A proline followed directly by a glycine is the most distinctive landmark of this site on the VapC9 PIN-like domain-containing protein from Candidatus Woesearchaeota. The binder is a 75-residue helical minibinder. All structures and all gains or losses in binding here come from computation, not experiment.

Target sequence: MAKVLLDTNFLMIPGQFKVDIFSELSRIFVNPELFTLDLNIREIEEILKQGSSREKKAAKIALALVKRKSVSIIKTKSFLNRIENPRDTDSFIVECSKDGYAVATQDQELKRRLASSVPRIVLRKKKFLALIG

Starting binder: NEEEEEEELEKMIEFFELMFEKVMDLIKDDPDVDEEELEDFIDMLVFNFGDDVDDEDVKKFVKLLKNIYKAYKKQ

Each trial is compared with the parent sequence, meaning the best design up to that point. At the outset, the model cannot place the binder on the target with any certainty.

## Trial 1: Asp52, Val58 and Lys70

Changing binder Asp52 to Glu, Val58 to Ile and Lys70 to Arg leaves the design about as likely to bind, by the model. All are conservative swaps, the first in a loop and the others in helix 3. Neither version has a reliable placement, and the parent sequence stays.

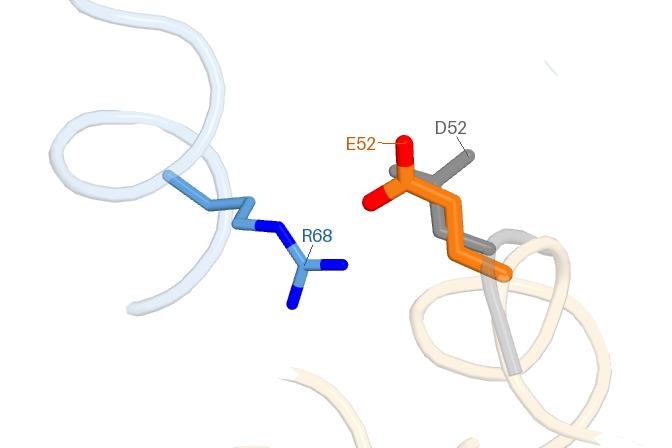
Asp52 to Glu near target Arg68, with the old side chain gray, the new one orange and the target blue. Dashes in these pictures mark polar contacts in a single prediction; the text follows the consensus of the predictions, so the two can differ.

## Trial 2: Asn48

Asn48 to Gln, in binder helix 2, makes predicted binding less likely and is dropped. The amide reaches one carbon farther, but there are no dependable contacts to explain the loss.

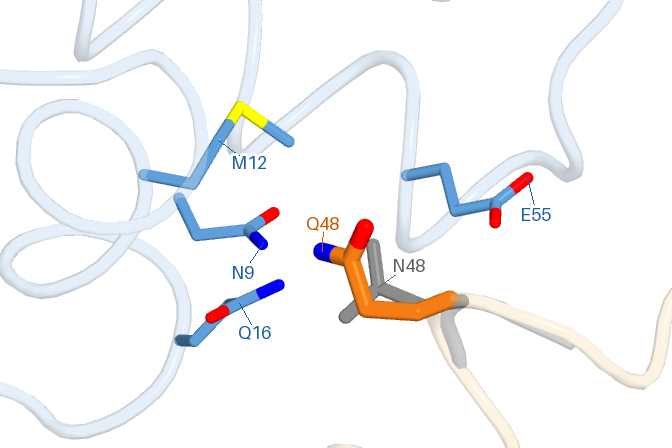
Asn48 to Gln, with the old binder laid onto the new pose beside target Asn9, Met12, Gln16 and Glu55.

## Trial 3: Asp43

With Asp43 to Asn, the design is less likely to bind, by the model. Helix 2 loses a negative charge, though the uncertain placement leaves the cause open. Asp43 stays.

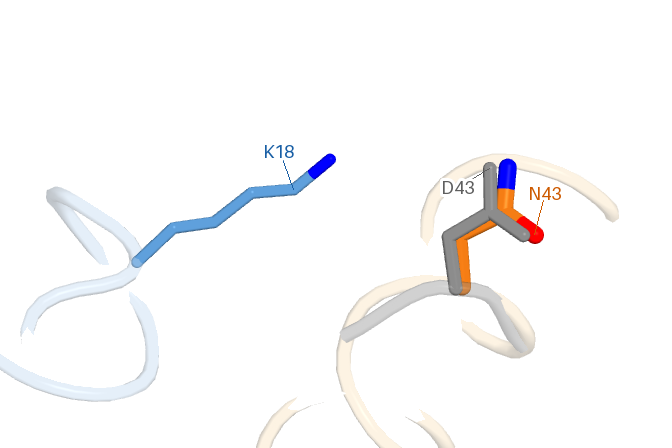
Asp43 to Asn beside target Lys18.

## Trial 4: Glu14 and Asp51

Glu14 to Asp and Asp51 to Lys together make the design far more likely to bind, by the model, and it now takes a definite position. Binder Lys51, in the loop after helix 2, forms a salt bridge with target Asp20, while Asp14 in helix 1 only grazes target Arg68.

The charge reversal plausibly turns repulsion between two acids into attraction, although neither change is tested alone. Both enter the parent sequence.

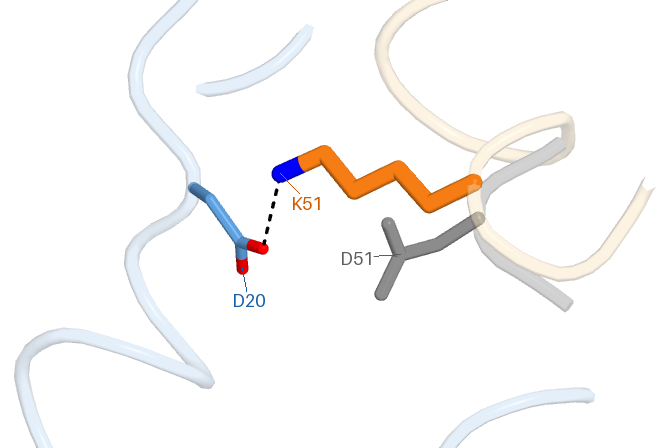
Asp51 to Lys beside target Asp20.

## Trial 5: Lys22, Asp29 and Phe49

Lys22 to Phe, Asp29 to Tyr and Phe49 to Lys make binding far less likely in the model, and none is kept. In the parent's helix 1, Lys22 brushes target Lys60 and Ala64, and Asp29 forms a salt bridge with that lysine. Binder Phe49, in helix 2, rests against target Ile61, Ala64, Leu65 and Arg68.

The variant has no settled position. Removing an acid from a salt bridge and putting a charge against a largely nonpolar patch could each contribute.

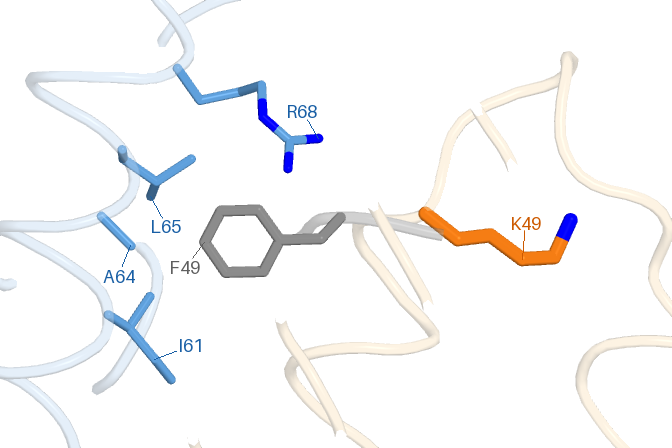
Phe49 to Lys, with the variant laid onto the parent's pose by target Ile61, Ala64, Leu65 and Arg68.

## Trial 6: Glu37 and Phe49

After Glu37 to Asp and Phe49 to Ala, both in helix 2, the model finds the design far less likely to bind and cannot place it reliably. The parent's Glu37 pairs with target Lys57, which a shorter acid may struggle to reach. Alanine, meanwhile, lacks the ring that covers the patch around target Leu65. Either loss could matter, and both changes are discarded.

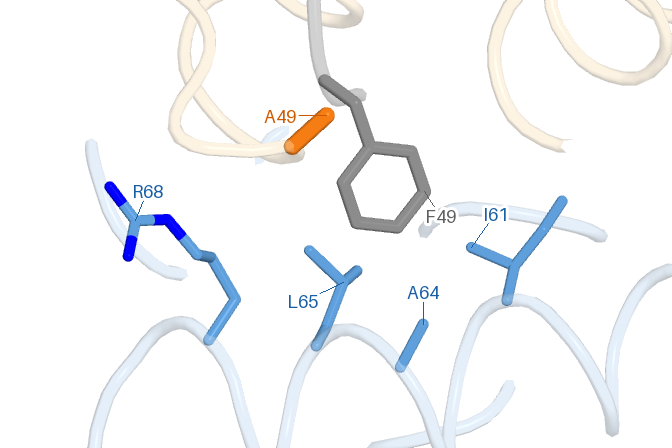
Phe49 to Ala facing target Ile61, Ala64, Leu65 and Arg68.

## Trial 7: Leu18 and Met44

Leu18 to Trp and Met44 to Tyr give a design that is far less likely to bind, by the model. In the parent, Leu18 of helix 1 lightly touches target Ala64 and Arg68, and Met44 of helix 2 lies against target Gly15 and Lys18. The variant loses its defined placement, perhaps because rigid aromatic rings do not fit where slimmer side chains do. The parent sequence stands.

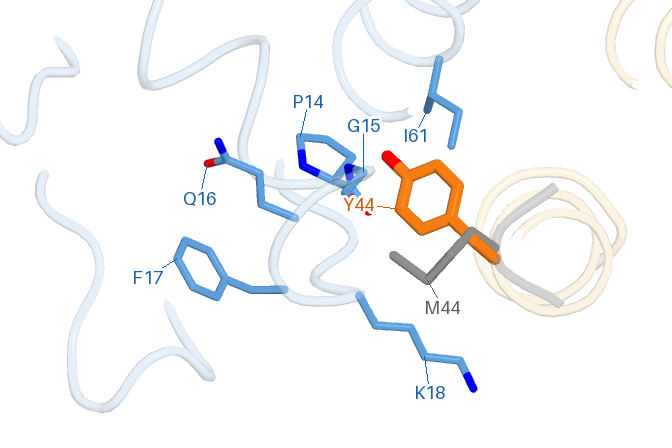
Met44 to Tyr, with the variant laid onto the parent's pose near target Pro14 through Lys18 and Ile61.

## Trial 8: Asp43 and Asn48

Changing Asp43 to Tyr and Asn48 to His makes predicted binding far less likely, so neither is retained. The parent's Asp43 forms a salt bridge with target Lys18. Its Asn48 hydrogen bonds to the backbone of target Pro14 and nestles against that proline, Ile61 and Leu65.

Tyrosine cannot supply the charge pairing, but without a trustworthy pose for the variant, the two effects cannot be separated.

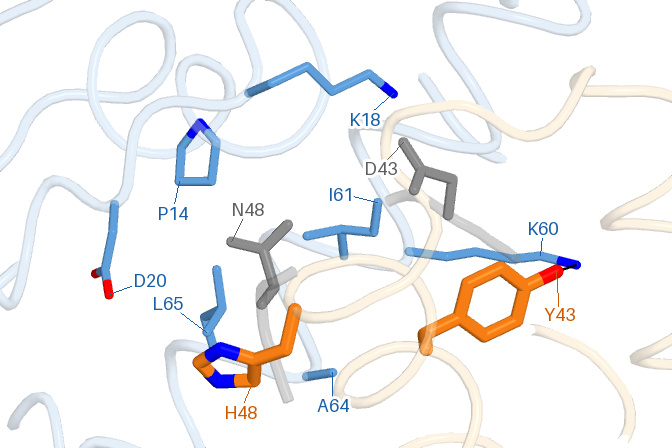
Asn48 to His and Asp43 to Tyr among target residues including Pro14, Lys18, Ile61 and Leu65.

## Trial 9: Asp40 and Asn48

With Asp40 to Glu and Asn48 to Gln, the design is more likely to bind, by the model, and both helix 2 changes carry forward. Neither acid at position 40 keeps contact with the target. Gln48 retains the hydrogen bond to the target's Pro14 backbone and also reaches that of Val19, while giving up packing against Ile61 and Leu65. Elsewhere, binder Met44 picks up target Phe17, and binder Phe49 loses Ile61.

The longer amide may suit this stretch of backbone, though Glu40 could contribute. Gln48 alone is unfavorable in trial 2, which suggests its value depends on the rest of the binder.

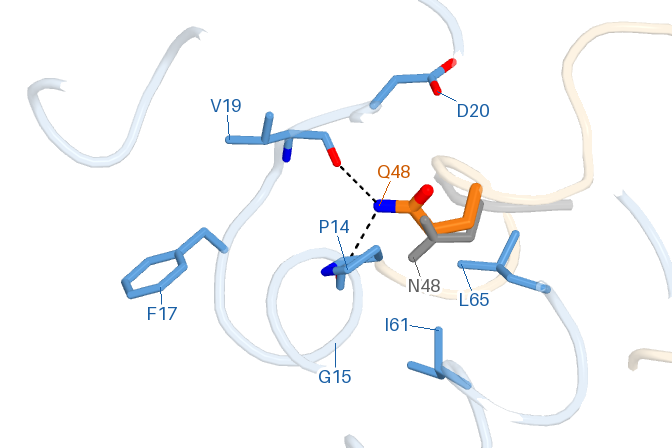
Asn48 to Gln with target residues including Pro14, Val19, Ile61 and Leu65.

## Trial 10: Lys22

Lys22 to Leu makes the design far more likely to bind, by the model, and joins the parent sequence. Old and new side chains alike only skim target Lys60 and Ala64. Nearby in helix 1, however, binder Asp25 gains a salt bridge with Lys60, while binder Met44 loses its contact with target Phe17.

Direct packing hardly explains so large a gain. A reasonable inference is that removing a positive charge relieves repulsion from Lys60 and frees Asp25 to pair with it.

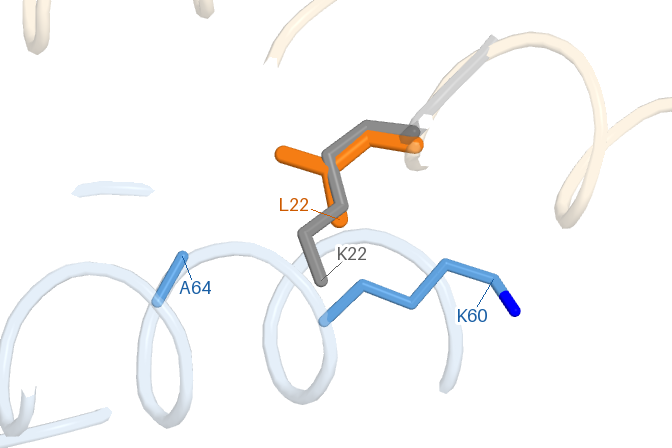
Lys22 to Leu beside target Lys60 and Ala64.

## Trial 11: Glu39

Glu39 to Asp leaves the predicted likelihood of binding essentially unchanged. This helix 2 position keeps its charge and has no lasting target contact in either form. The parent keeps Glu39.

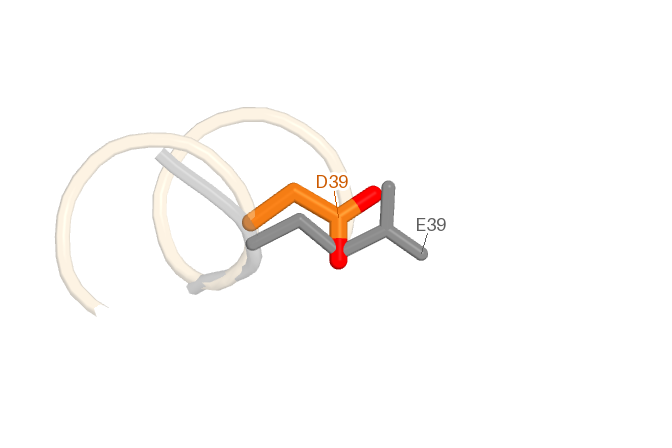
Glu39 to Asp, with no target residue near enough to draw.

## Trial 12: Phe41

Turning Phe41 to Glu makes binding far less likely, by the model, and the change is dropped. The parent's ring extends from helix 2 onto target Lys57 and Ile61, whereas glutamate forms a salt bridge with Lys57. Other contacts also disappear: binder Asp30 with target Ser53, binder Met44 with Ile61, and binder Gln48 with target Leu65.

The new charge pair apparently cannot repay the lost nonpolar packing. Lysine has a long hydrocarbon stem, and covering it can be worth more than pairing with its tip.

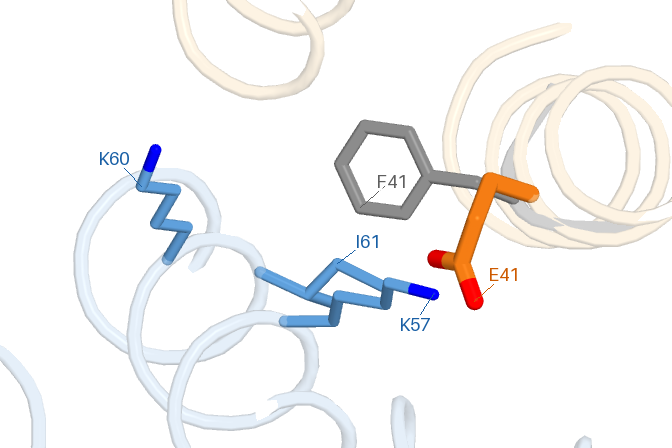
Phe41 to Glu near target Lys57, Lys60 and Ile61.

## Trial 13: Gln48

With Gln48 to His, the design is about as likely to bind as its parent, by the model, so Gln48 stays. Histidine keeps the hydrogen bond to the target's Pro14 backbone and the packing against Pro14 and Leu65, but misses Val19. That last bond therefore seems dispensable here. The result also casts suspicion on Tyr43 in trial 8, although the parent there is different.

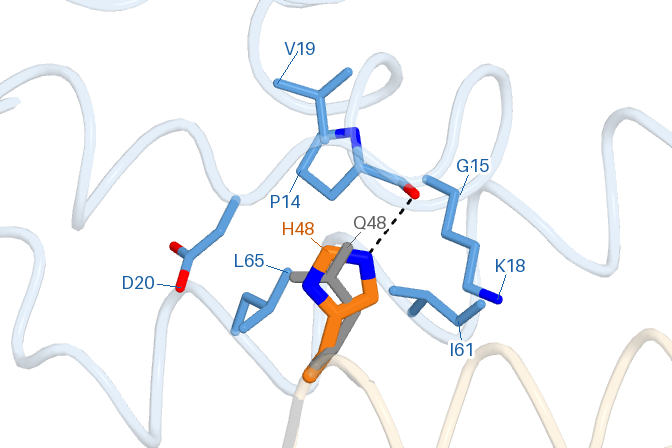
Gln48 to His with target residues including Pro14, Val19 and Leu65.

## Trial 14: Leu18, Gln48 and Phe49

Leu18 to Ser, Gln48 to Ala and Phe49 to Leu leave the design far less likely to bind in the model, with no clear placement. Alanine cannot make glutamine's hydrogen bonds to the target backbone, and the other changes shrink side chains facing target Ala64 and Arg68. The losses may add up, but none is isolated. All are discarded.

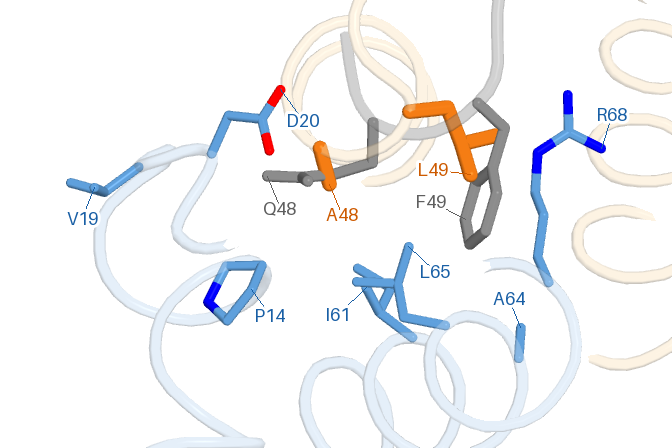
Gln48 to Ala and Phe49 to Leu near target residues including Pro14, Val19, Ala64, Leu65 and Arg68.

## Trial 15: Leu26, Val33 and Leu45

Leu26 to Thr, Val33 to Leu and Leu45 to Ile make the design more likely to bind, by the model, and all are kept. Thr26 in helix 1 preserves the packing against target Lys57 and adds a hydrogen bond to target Lys60. Loop residue Leu33 just reaches Lys57, where valine has no stable contact, and Ile45 in helix 2 touches target Ile61 more lightly than leucine does.

Binder Leu22 now settles against Lys60 and Met44 regains target Phe17, while binder Asp25 loses its salt bridge and Gln48 leaves target Leu65. Threonine's mix of methyl and hydroxyl plausibly suits the lysines, but the gain belongs to the group.

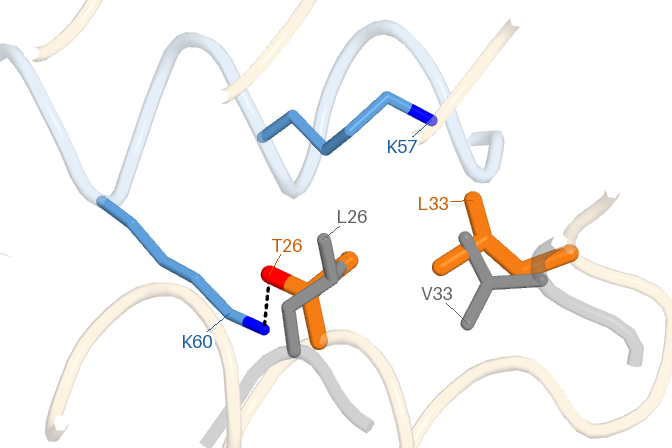
Leu26 to Thr and Val33 to Leu beside target Lys57 and Lys60.

## Trial 16: Phe41, Met44 and Phe47

Phe41 to Trp, Met44 to Ile and Phe47 to Val, all in helix 2, make predicted binding far less likely and are not kept. Trp41 still covers target Lys57 and Ile61. Ile44 holds target Gly15 and Lys18 but loses Pro14, Phe17 and Ile61, and Val47 holds Lys18 but loses Val19 and Asp20.

The hydrogen bonds from binder Thr26 to target Lys60 and from binder Gln48 to Pro14 also go, though binder Asp30 gains a salt bridge with Lys57. The shorter, branched side chains probably leave too much of the target's loop uncovered.

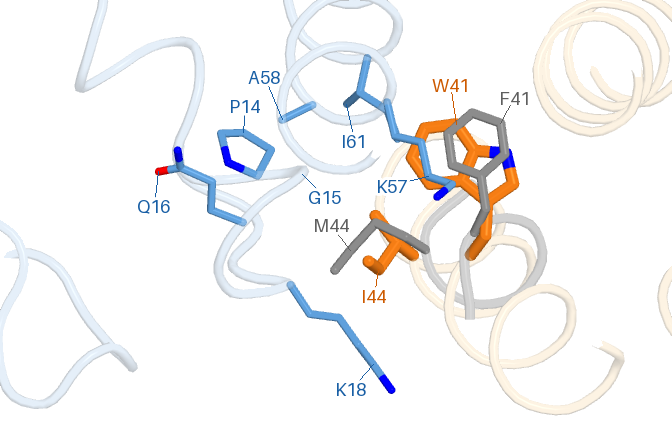
Met44 to Ile and Phe41 to Trp with target residues including Pro14, Gly15, Lys18, Lys57 and Ile61.

## What the target wants

The best design is that of trial 15, which has a confidently modelled interface and is far more likely to bind than the start, by the model. It carries Asp14, Leu22, Thr26, Leu33, Glu40, Ile45, Gln48 and Lys51.

Final binder: NEEEEEEELEKMIDFFELMFELVMDTIKDDPDLDEEELEEFIDMIVFQFGKDVDDEDVKKFVKLLKNIYKAYKKQ

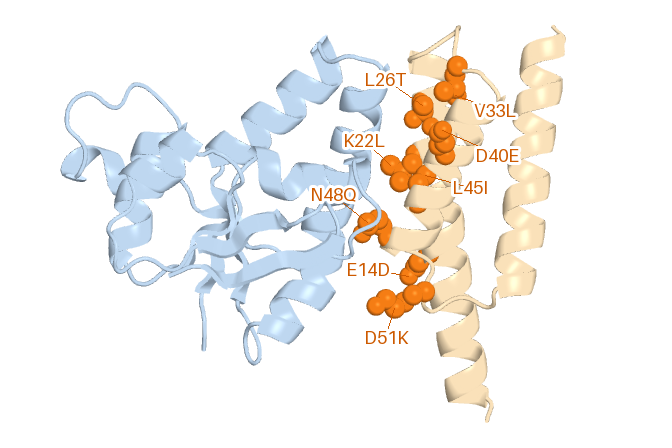
The final complex, with the target pale blue, the binder pale orange and side chains that differ from the start as orange spheres.

The predictions favor large nonpolar side chains along binder helix 2. Phe41 covers target Lys57 and Ile61, flexible Met44 fits between the Pro14 region and Ile61, Phe47 lies along Lys18 to Asp20, and Phe49 covers Ile61, Ala64, Leu65 and Arg68. Of these, only Phe41 is tested alone. Binder position 48 suits a hydrogen bond donor that reaches the Pro14 backbone, with Gln and His about equal.

Around this core, the model favors complementary polar chemistry. Binder Lys51 meets target Asp20, and binder Asp30 hydrogen bonds to target Ser53. Target Lys60 is surrounded by the binder's nonpolar Leu22, hydroxyl-bearing Thr26 and acidic Asp25 and Asp29.

The predictions argue most directly against lysine at binder position 22 and glutamate at 41. The combined changes also warn against shrinking or charging Phe49, putting a ring or a branched side chain at 44, and trimming Phe47. A new salt bridge at Lys57 is not expected to make up for lost packing in the core.